Side-chain swaps in a minibinder against a Eubacteriales phosphohydrolase

Target, a phosphohydrolase from Eubacteriales (possibly one domain of it): MLNQSQLILEMSDYLANDPRRIHHFLKVLGFAQAISSCEQLDPCTATILETAAIVHDIGSKISEAKYGQSNGKLQEQEGPAEARKVLESLDYPSNIIDRVCYLVAHHHTYNTIAGLDYQVLIEADFLVNAYDRSLSPESIQSFGSRYFKTQTGKYLLERLYLKDHRT

Starting minibinder: RLAREFTVEFVDRLTFSEALKAYKRYLKPLITEAERDELEDAYFMGEDDEEFYGLLREFIRRLR

This is the structural model for those sequences.
């Protein structure tokens, strides 16, 4: 049986003294769970999505250590190997690890989203970033129109950031 | 090529929302699709605002 709580604790240790990144992945997980449930993702897809939500930023800390900076490209480059090590240490099945590592490698690439796990991860991550970065309603609507596909993700985007524009 | 008013000093005075508009007006037409993707990813999905401002400054310096 996979232990999400143990993964959260392992990632909190990996990101020790970085509450911003720890709070970020917990918020992404929360949105991912809500969207996953309402969109009726099957259990395997939901497990992959939730696991990816927890580990998706794993590359940022190692990128800062190696290169003095972190960005989407460096996170995609450095994250998969780190995610694999953590997930193997917790005995995750290889099919789940492989798909999660794929999502980590591509979570800053939005021009070809393939699969509901990937789609929901992007939507959940943006729902958090829109508030944390104080994006304007125009910017939020632009990103939403281009990249949001799920009914639940669109609903959350509207209710959180856009609800009084078009009631 | 690059508008004279689009300087590092100008960008440094902009709010984050204004910086996106300035990017679209002054820089976006002059760069490749891959460079646009990098800048827009930093804007929408970066860890902090400085990632986007840093890229804007780098491109301004390159195109001057």
């Amino acid at each position: 049986m996979l232990n999400q709580s143990q993964l959260i604790l392992e990632m909190s240790d990996y990101l020790a003294n970085d509450p911003r990144r720890i709070h970020h992945f917990l918020k992404v997980l929360g949105f991912a769970q809500a969207i996953s449930s309402c969109e009726q993702l099957d259990p395997c897809t939901a497990t992959i999505l939730e696991t990816a939500a927890i580990v998706h930023d794993i590359g940022s800390k190692i990128s800062e250590a190696k290169y003095g900076q972190s960005n989407g490209k460096l996170q995609e480059q450095e994250g998969p190997a780190e995610a694999r090590k953590v997930l193997e240490s917790l005995d995750y099945p290889s099919n789940i690890i492989d798909r999660v590592c794929y999502l980590v490698a591509h979570h800053h690439t939005y021009n070809t989203i393939a699969g509901l796990d990937y789609q929901v991860l992007i939507e959940a991550d943006f729902l958090v970033n829109a508030y944390d970065r104080s994006l304007s309603p125009e910017s939020i609507q632009s990103f939403g129109s281009r990249y949001f596909k799920t009914q639940t993700g669109k609903y959350l985007l509207e209710r959180l950031y856009l609800k009084d524009h078009r009631t | 090529r690059l508008a004279r008013e689009f300087t590092v000093e100008f960008v440094d005075r902009l709010t984050f929302s204004e910086a996106l508009k300035a990017y679209k007006r002054y820089l976006k037409p002059l760069i490749t699709e891959a460079e646009r993707d990098e800048l827009e990813d930093a804007y929408f999905m970066g860890e902090d605002d400085e990632e986007f401002y840093g890229l804007l400054r780098e491109f301004i310096r390159r195109l001057r």

All structures and binding effects described here are computed predictions, and none has been measured.

1. In the binder's third helix, D41 hydrogen-bonds to and rests against target H108 and Y110. What does D41->H do? Prediction: The swap is harmless, and the starting sequence remains the working design, the best so far and the basis for the next trial. Histidine still lies against both rings and keeps the bond to Y110, which may be why it can stand in for aspartate. Elsewhere, binder M45 loses touch with target Y110, and binder E47 loses a backbone hydrogen bond to target R20.

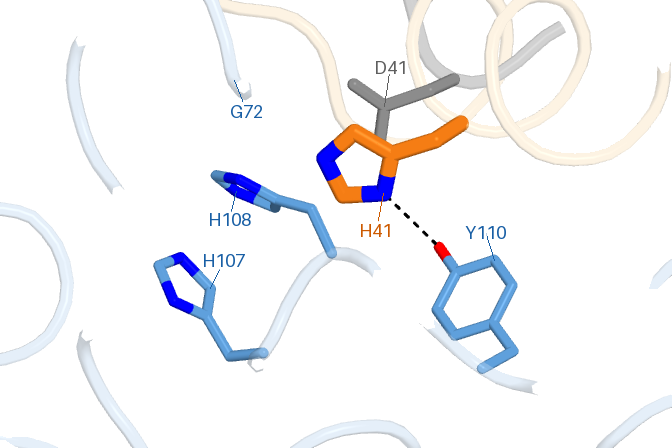
D41->H is shown with the old side chain in gray, the new one in orange, and target G72, H107, H108 and Y110 in blue. The close-ups each come from a single predicted structure, whose polar contacts are dashed; the discussion ignores those that don't recur across predictions.

2. In the binder's second helix, F16 lies against target R133 and L135, while K21 grazes target E138. How does F16->L/K21->R fare? Prediction: The pair is helpful and enters the working design. The smaller L16 only brushes R133 and L135, and the new arginine has no lasting target contact, but binder Y43 now packs against target S139 and hydrogen-bonds to it. The benefit may therefore be indirect, and neither swap can be credited alone.

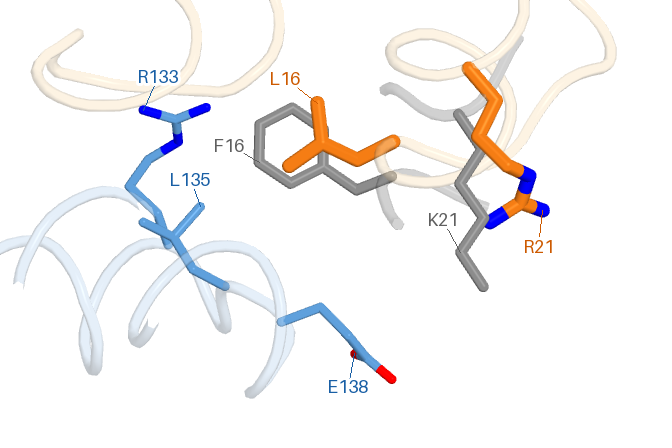
F16->L/K21->R is shown with target R133, L135 and E138.

3. Binder D48, in the loop between the third and fourth helices, lightly touches target R133. What comes of lengthening it with D48->E? Prediction: The variant binds worse and is dropped. Glutamate reaches target R20 and forms a salt bridge, which would ordinarily look favorable, so the contacts do not explain the result.

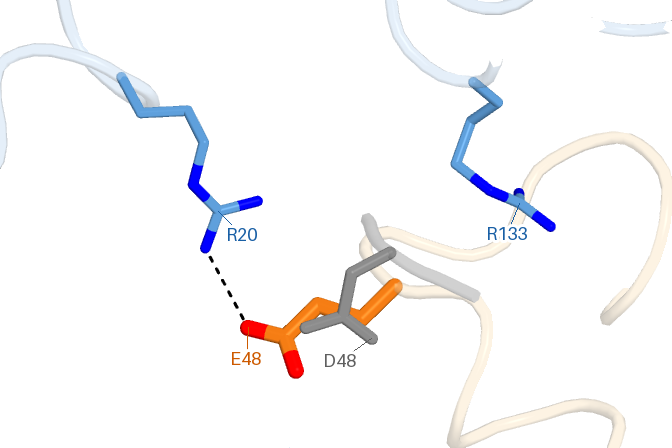
D48->E appears beside target R20 and R133.

4. Binder F44, in the third helix, sits against target F126, S139 and F143. Does adding a hydroxyl with F44->Y matter? Prediction: Binding is about unchanged, and the working design keeps F44. Tyrosine meets the same residues, suggesting that the aromatic ring common to both side chains is what suits this largely nonpolar patch.

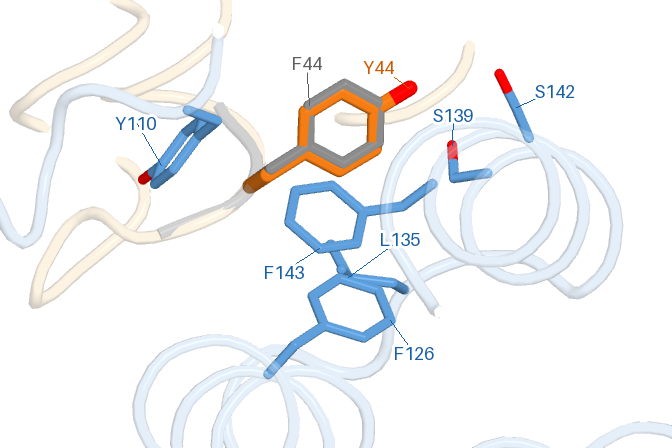
F44->Y is shown among target residues including F126, S139 and F143.

5. Binder D37, also in the third helix, makes only glancing contact with target N111. What is the effect of D37->E? Prediction: It is harmless but brings no gain, so D37 stays. The longer acid still only skims N111, and this position probably contributes little with either side chain.

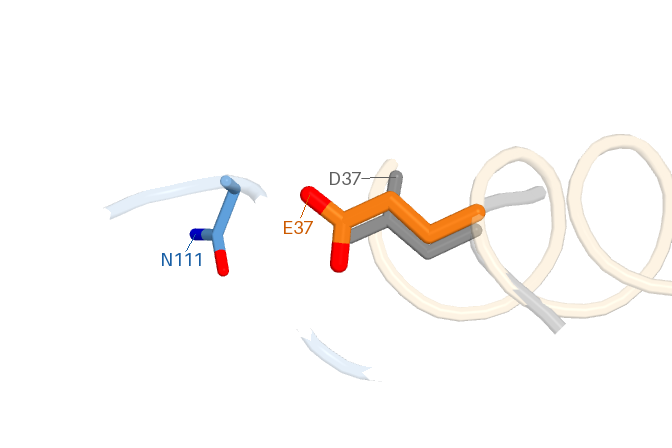
D37->E appears next to target N111.

6. Leucine is close to aspartate in shape but nonpolar. What happens with D41->L, where the binder's aspartate hydrogen-bonds to target H108 and Y110? Prediction: The swap is very harmful and is discarded. The binder can no longer be placed on the target with confidence. Leucine's side chain cannot hydrogen-bond, whereas the tolerated histidine kept a bond to Y110, so the loss of that polar link is a plausible cause.

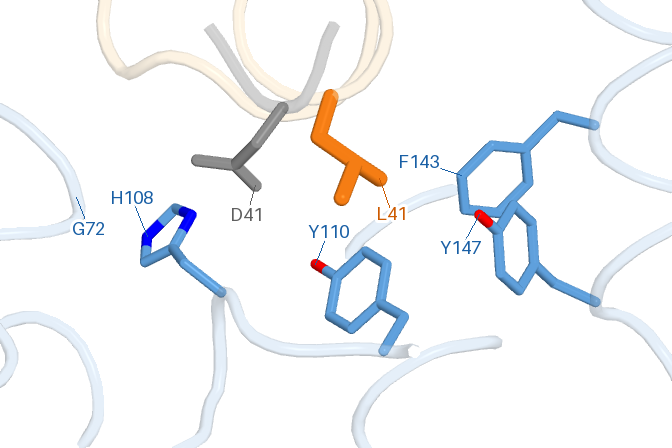
D41->L is shown with target residues including G72, H108 and Y110.

7. Binder Y43, in the third helix, leans on target L135 and S139, hydrogen-bonds to S139, and has a backbone hydrogen bond to target R133. How does Y43->T compare? Prediction: It comes out far behind, and Y43 is retained. No reliable bound arrangement emerges. Threonine is probably too short to replace the ring's packing, and its branched side chain is also less suited to a helix.

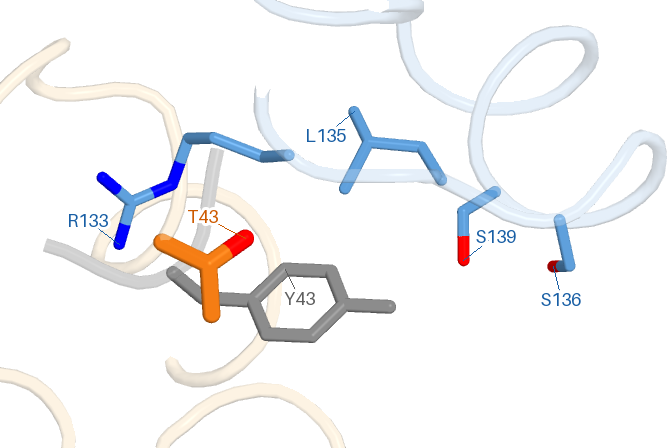
Y43->T is shown with target R133, L135, S136 and S139.

8. Binder L20, in the second helix, just reaches target S139. What does the larger side chain of L20->Y bring? Prediction: The swap is expected to enhance affinity, and Y20 joins the working design. Tyrosine also makes only faint contact with S139, so the contacts offer no explanation. It might help support the binder's own helices, but that is conjecture.

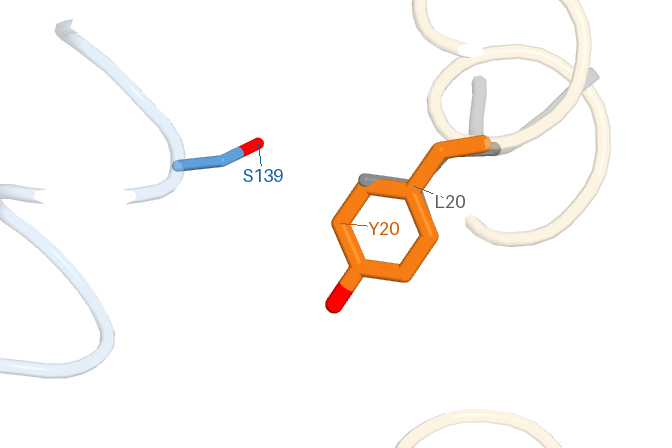
L20->Y appears near target S139.

9. At the end of the binder's third helix, M45 nestles among target Y110, D125, F126 and F143. What follows from M45->H? Prediction: The design binds much worse, so methionine stays. The model finds no convincing way to seat this variant. A flexible, nonpolar methionine can adapt to a site lined with aromatic rings, where a rigid and more polar histidine probably fits poorly.

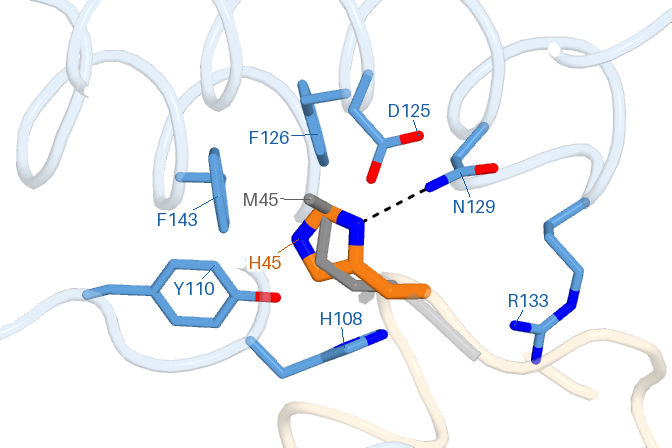
M45->H is shown among target residues including Y110, D125, F126 and F143.

10. Binder E40, in the third helix, forms a salt bridge with target R146. Binder E47, in the loop, forms another with target R21 and a backbone hydrogen bond to target R20, but lies near the target acids D57 and E64. What does E40->D/E47->K do? Prediction: The pair is harmful and is not kept. K47 retains the backbone bond, packs against target H24 and D57, and forms salt bridges with target D57 and D125. However, the bridges to R21 and R146 are gone, as is binder E51's contact with target N71. These losses may outweigh the new pairings, though the two swaps cannot be judged separately.

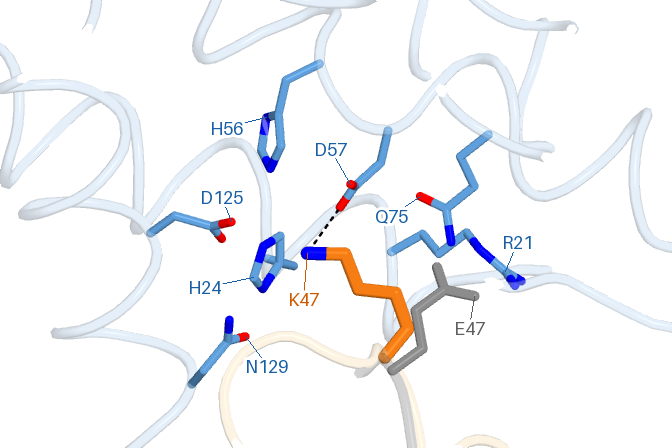
E47->K is shown with target residues including R21, H24, D57 and D125.

11. In the binder's fourth helix, E51 rests against target N71. How does E51->H turn out? Prediction: It comes out behind, and the working design keeps E51. Histidine rests against N71 too, so the contacts leave the difference unexplained. Removing a negative charge could matter, either to the target or within the binder's own helix.

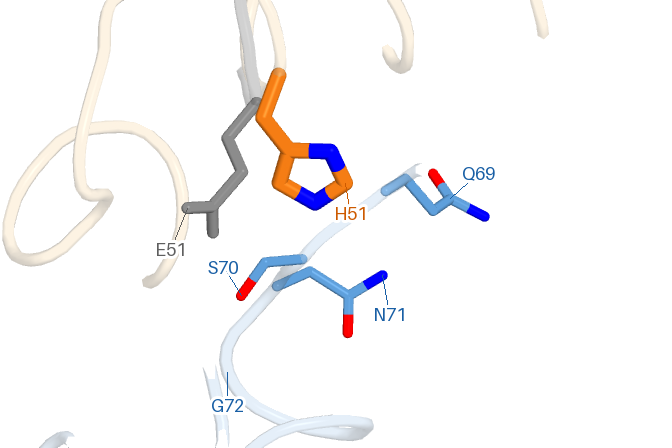
E51->H appears with target Q69, S70, N71 and G72.

12. Binder D41 hydrogen-bonds to target H108 and Y110, and binder E47 pairs with target R21. What is the result of D41->I/E47->D? Prediction: The swaps are expected to reduce affinity sharply, and both are dropped. I41 touches H108 and Y110 but bonds to neither. D47 preserves the salt bridge and the backbone bond to target R20, and adds a hydrogen bond to target Q75. The earlier leucine result makes position 41 the likelier cause, but shortening the loop's acid may also contribute.

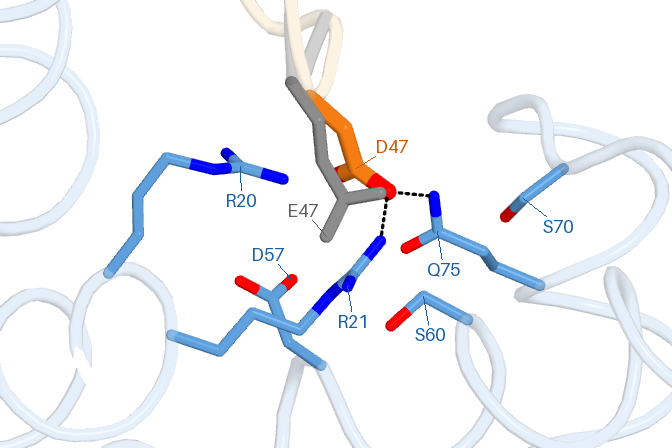
E47->D is shown with target residues including R20, R21, D57 and Q75.

13. What if D41->F puts an aromatic ring where the binder's aspartate bonds to target H108 and Y110? Prediction: The variant binds worse, and D41 remains. Phenylalanine packs against both residues and also target G72, but makes no hydrogen bonds to them. Its packing may soften the penalty relative to leucine, yet among the replacements only histidine, which still bonds to Y110, matches aspartate.

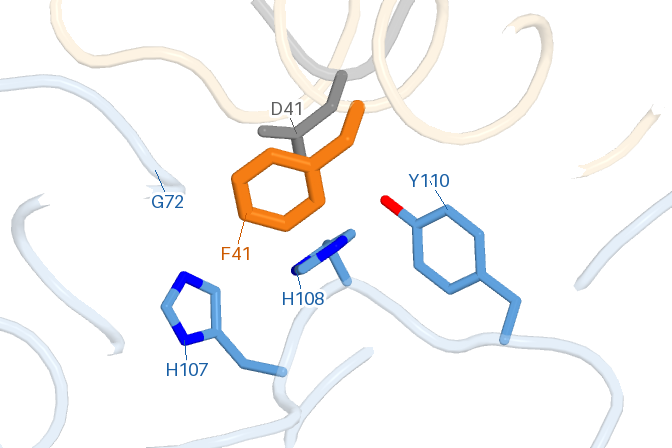
D41->F is shown with target G72, H107, H108 and Y110.

14. In the working design, loop residue D48 brushes target R20 and R133. Does removing its charge with D48->S make a difference? Prediction: The swap is harmless, and the working design stays as it is. Serine makes only slight contact with R133. A negative charge seems dispensable here, at least when a small polar residue takes its place.

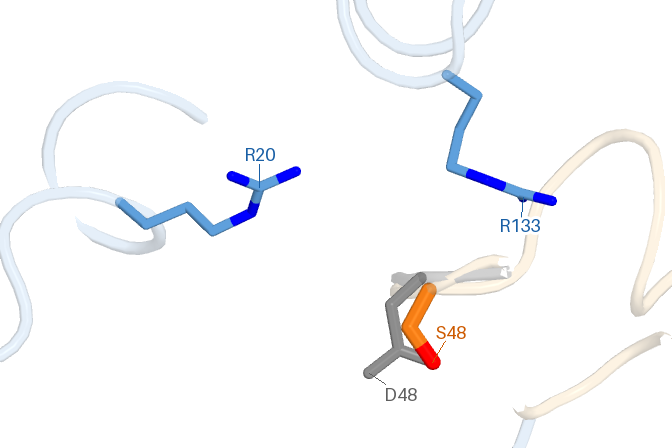
D48->S appears beside target R20 and R133.

15. Binder E40 and E47 form salt bridges with target R146 and R21, respectively. What happens when E40->A/E47->Q neutralizes both? Prediction: The pair comes out far behind and is set aside. A40 has no stable contact with the target, while Q47 hydrogen-bonds to target R21, D57 and Q75. As in trial 10, new polar contacts apparently fail to make up for the lost bridges, although each swap's share is unknown.

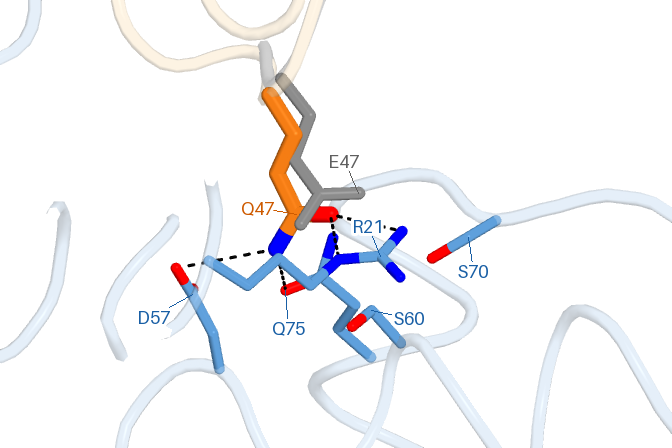
E47->Q is shown with target residues including R21, D57 and Q75.

16. Binder D37 now has no persistent target contact, while binder M45 sits among target Y110, D125, F126 and F143. How does D37->N/M45->K fare? Prediction: The combination is very harmful, and neither swap is carried forward. The modelled complex is too uncertain to show new contacts. Placing a charge among aromatic rings is probably costly even with D125 nearby, in line with the result for the polar histidine, but a role for N37 cannot be excluded.

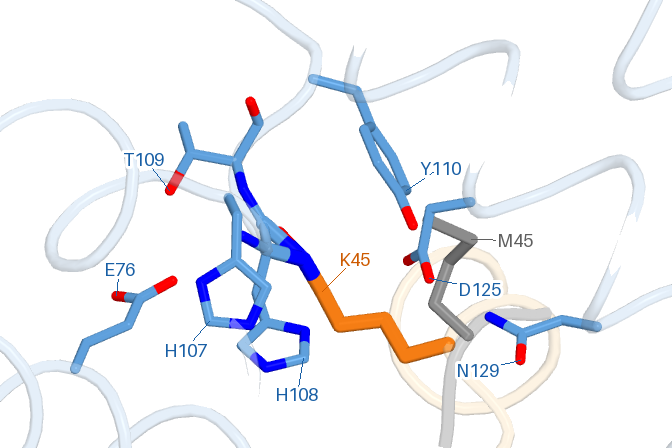
M45->K is shown with target residues including H108, Y110, D125 and N129.

17. Binder S17, in the second helix, makes no consistent contact with the target. What does S17->N change? Prediction: The design binds better, and N17 becomes part of the working design. Asparagine hydrogen-bonds to the backbone of target S134 and S136 and lies against target L135 and S136. Its longer amide side chain appears to reach a target loop that serine could not, extending the interface.

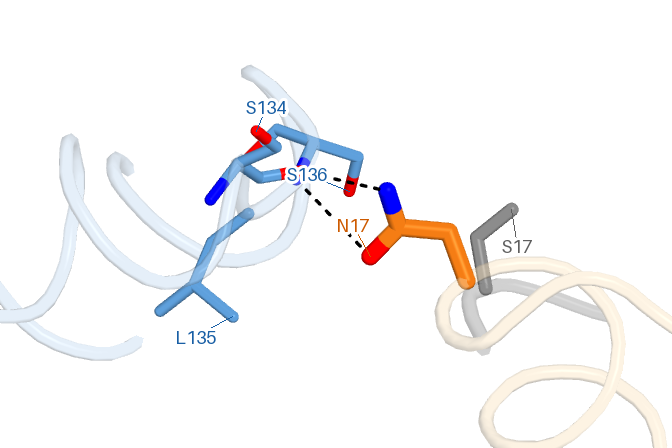
S17->N appears with target S134, L135 and S136.

18. Binder D48 now only grazes target R133. What comes of stiffening its loop with D48->P? Prediction: The swap is expected to reduce affinity greatly and is discarded. Proline itself has only marginal contact with target R20 and R133. Next door, binder E47 loses a hydrogen bond to target S60 and its closeness to target D57 and E64, while binder M45 gains contact with target N129. Since serine is tolerated here, the likely cause is proline's constraint on the loop's shape more than the missing charge.

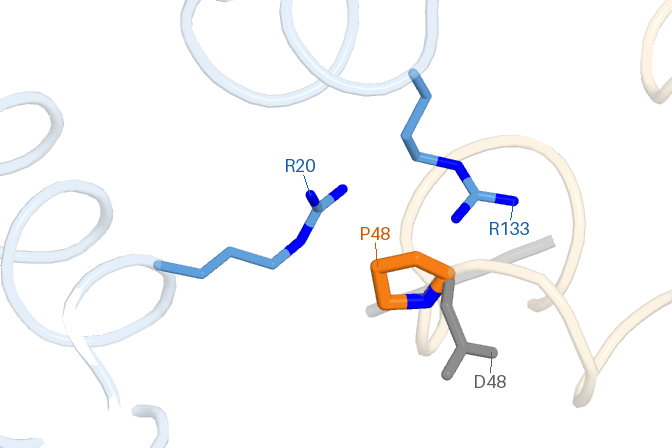
D48->P is shown with target R20 and R133.

19. Binder E40 reaches from the third helix to pair with target R146. What is the effect of E40->P? Prediction: It is harmful, and E40 stays. Proline makes no lasting target contact, although binder L16 gains packing against target R133. The swap removes a salt bridge and also puts a residue with no backbone NH into a helix, and either could account for the loss.

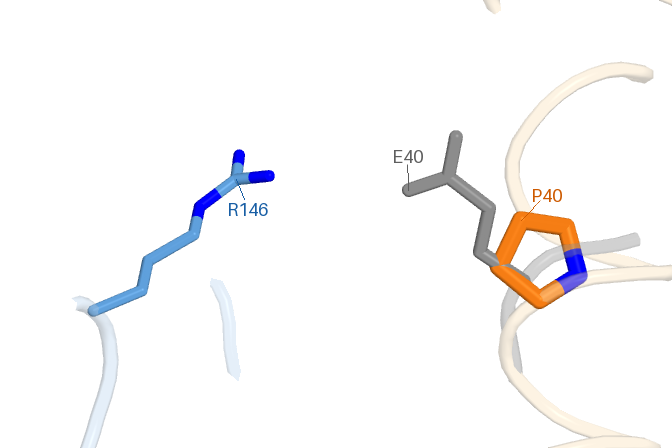
E40->P appears near target R146.

The best design overall carries F16->L/S17->N/L20->Y/K21->R and is predicted to bind far better than the starting minibinder.

Final sequence: RLAREFTVEFVDRLTLNEAYRAYKRYLKPLITEAERDELEDAYFMGEDDEEFYGLLREFIRRLR

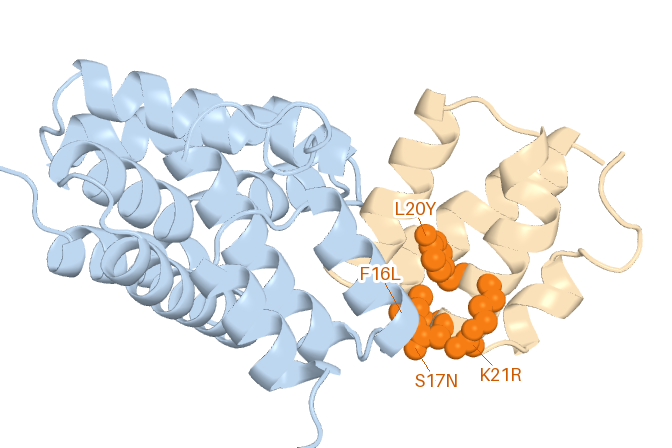
The whole final complex is shown with the target in pale blue, the binder in pale orange, and the side chains that differ from the start as orange spheres.

What does this target want from a binder? The predictions favor a nonpolar center on the binder's third helix: flexible M45 among target Y110, F126 and F143, an aromatic ring (F or Y) at position 44, and Y43 against target L135 and S139. Beside it, binder position 41 does best with a side chain that hydrogen-bonds to target Y110, either D or H.

Around that center, the favored design pairs binder E40, E47 and D49 with target R146, R21 and R133, respectively, although D49 is never varied and E47 never alone. Binder A42, Y43 and G46 also hold R133 through backbone hydrogen bonds. All the predicted gains come from the second helix, where N17 bonds to the target's loop backbone, and Y20 and the L16/R21 pair help for less evident reasons.

The predictions argue against nonpolar side chains at binder position 41, threonine at 43, polar or charged replacements at 45, histidine at 51, and giving up the salt bridges at 40 and 47 together. They also disfavor proline at 40 or 48 and glutamate at 48, where a small polar residue, D or S, fares best.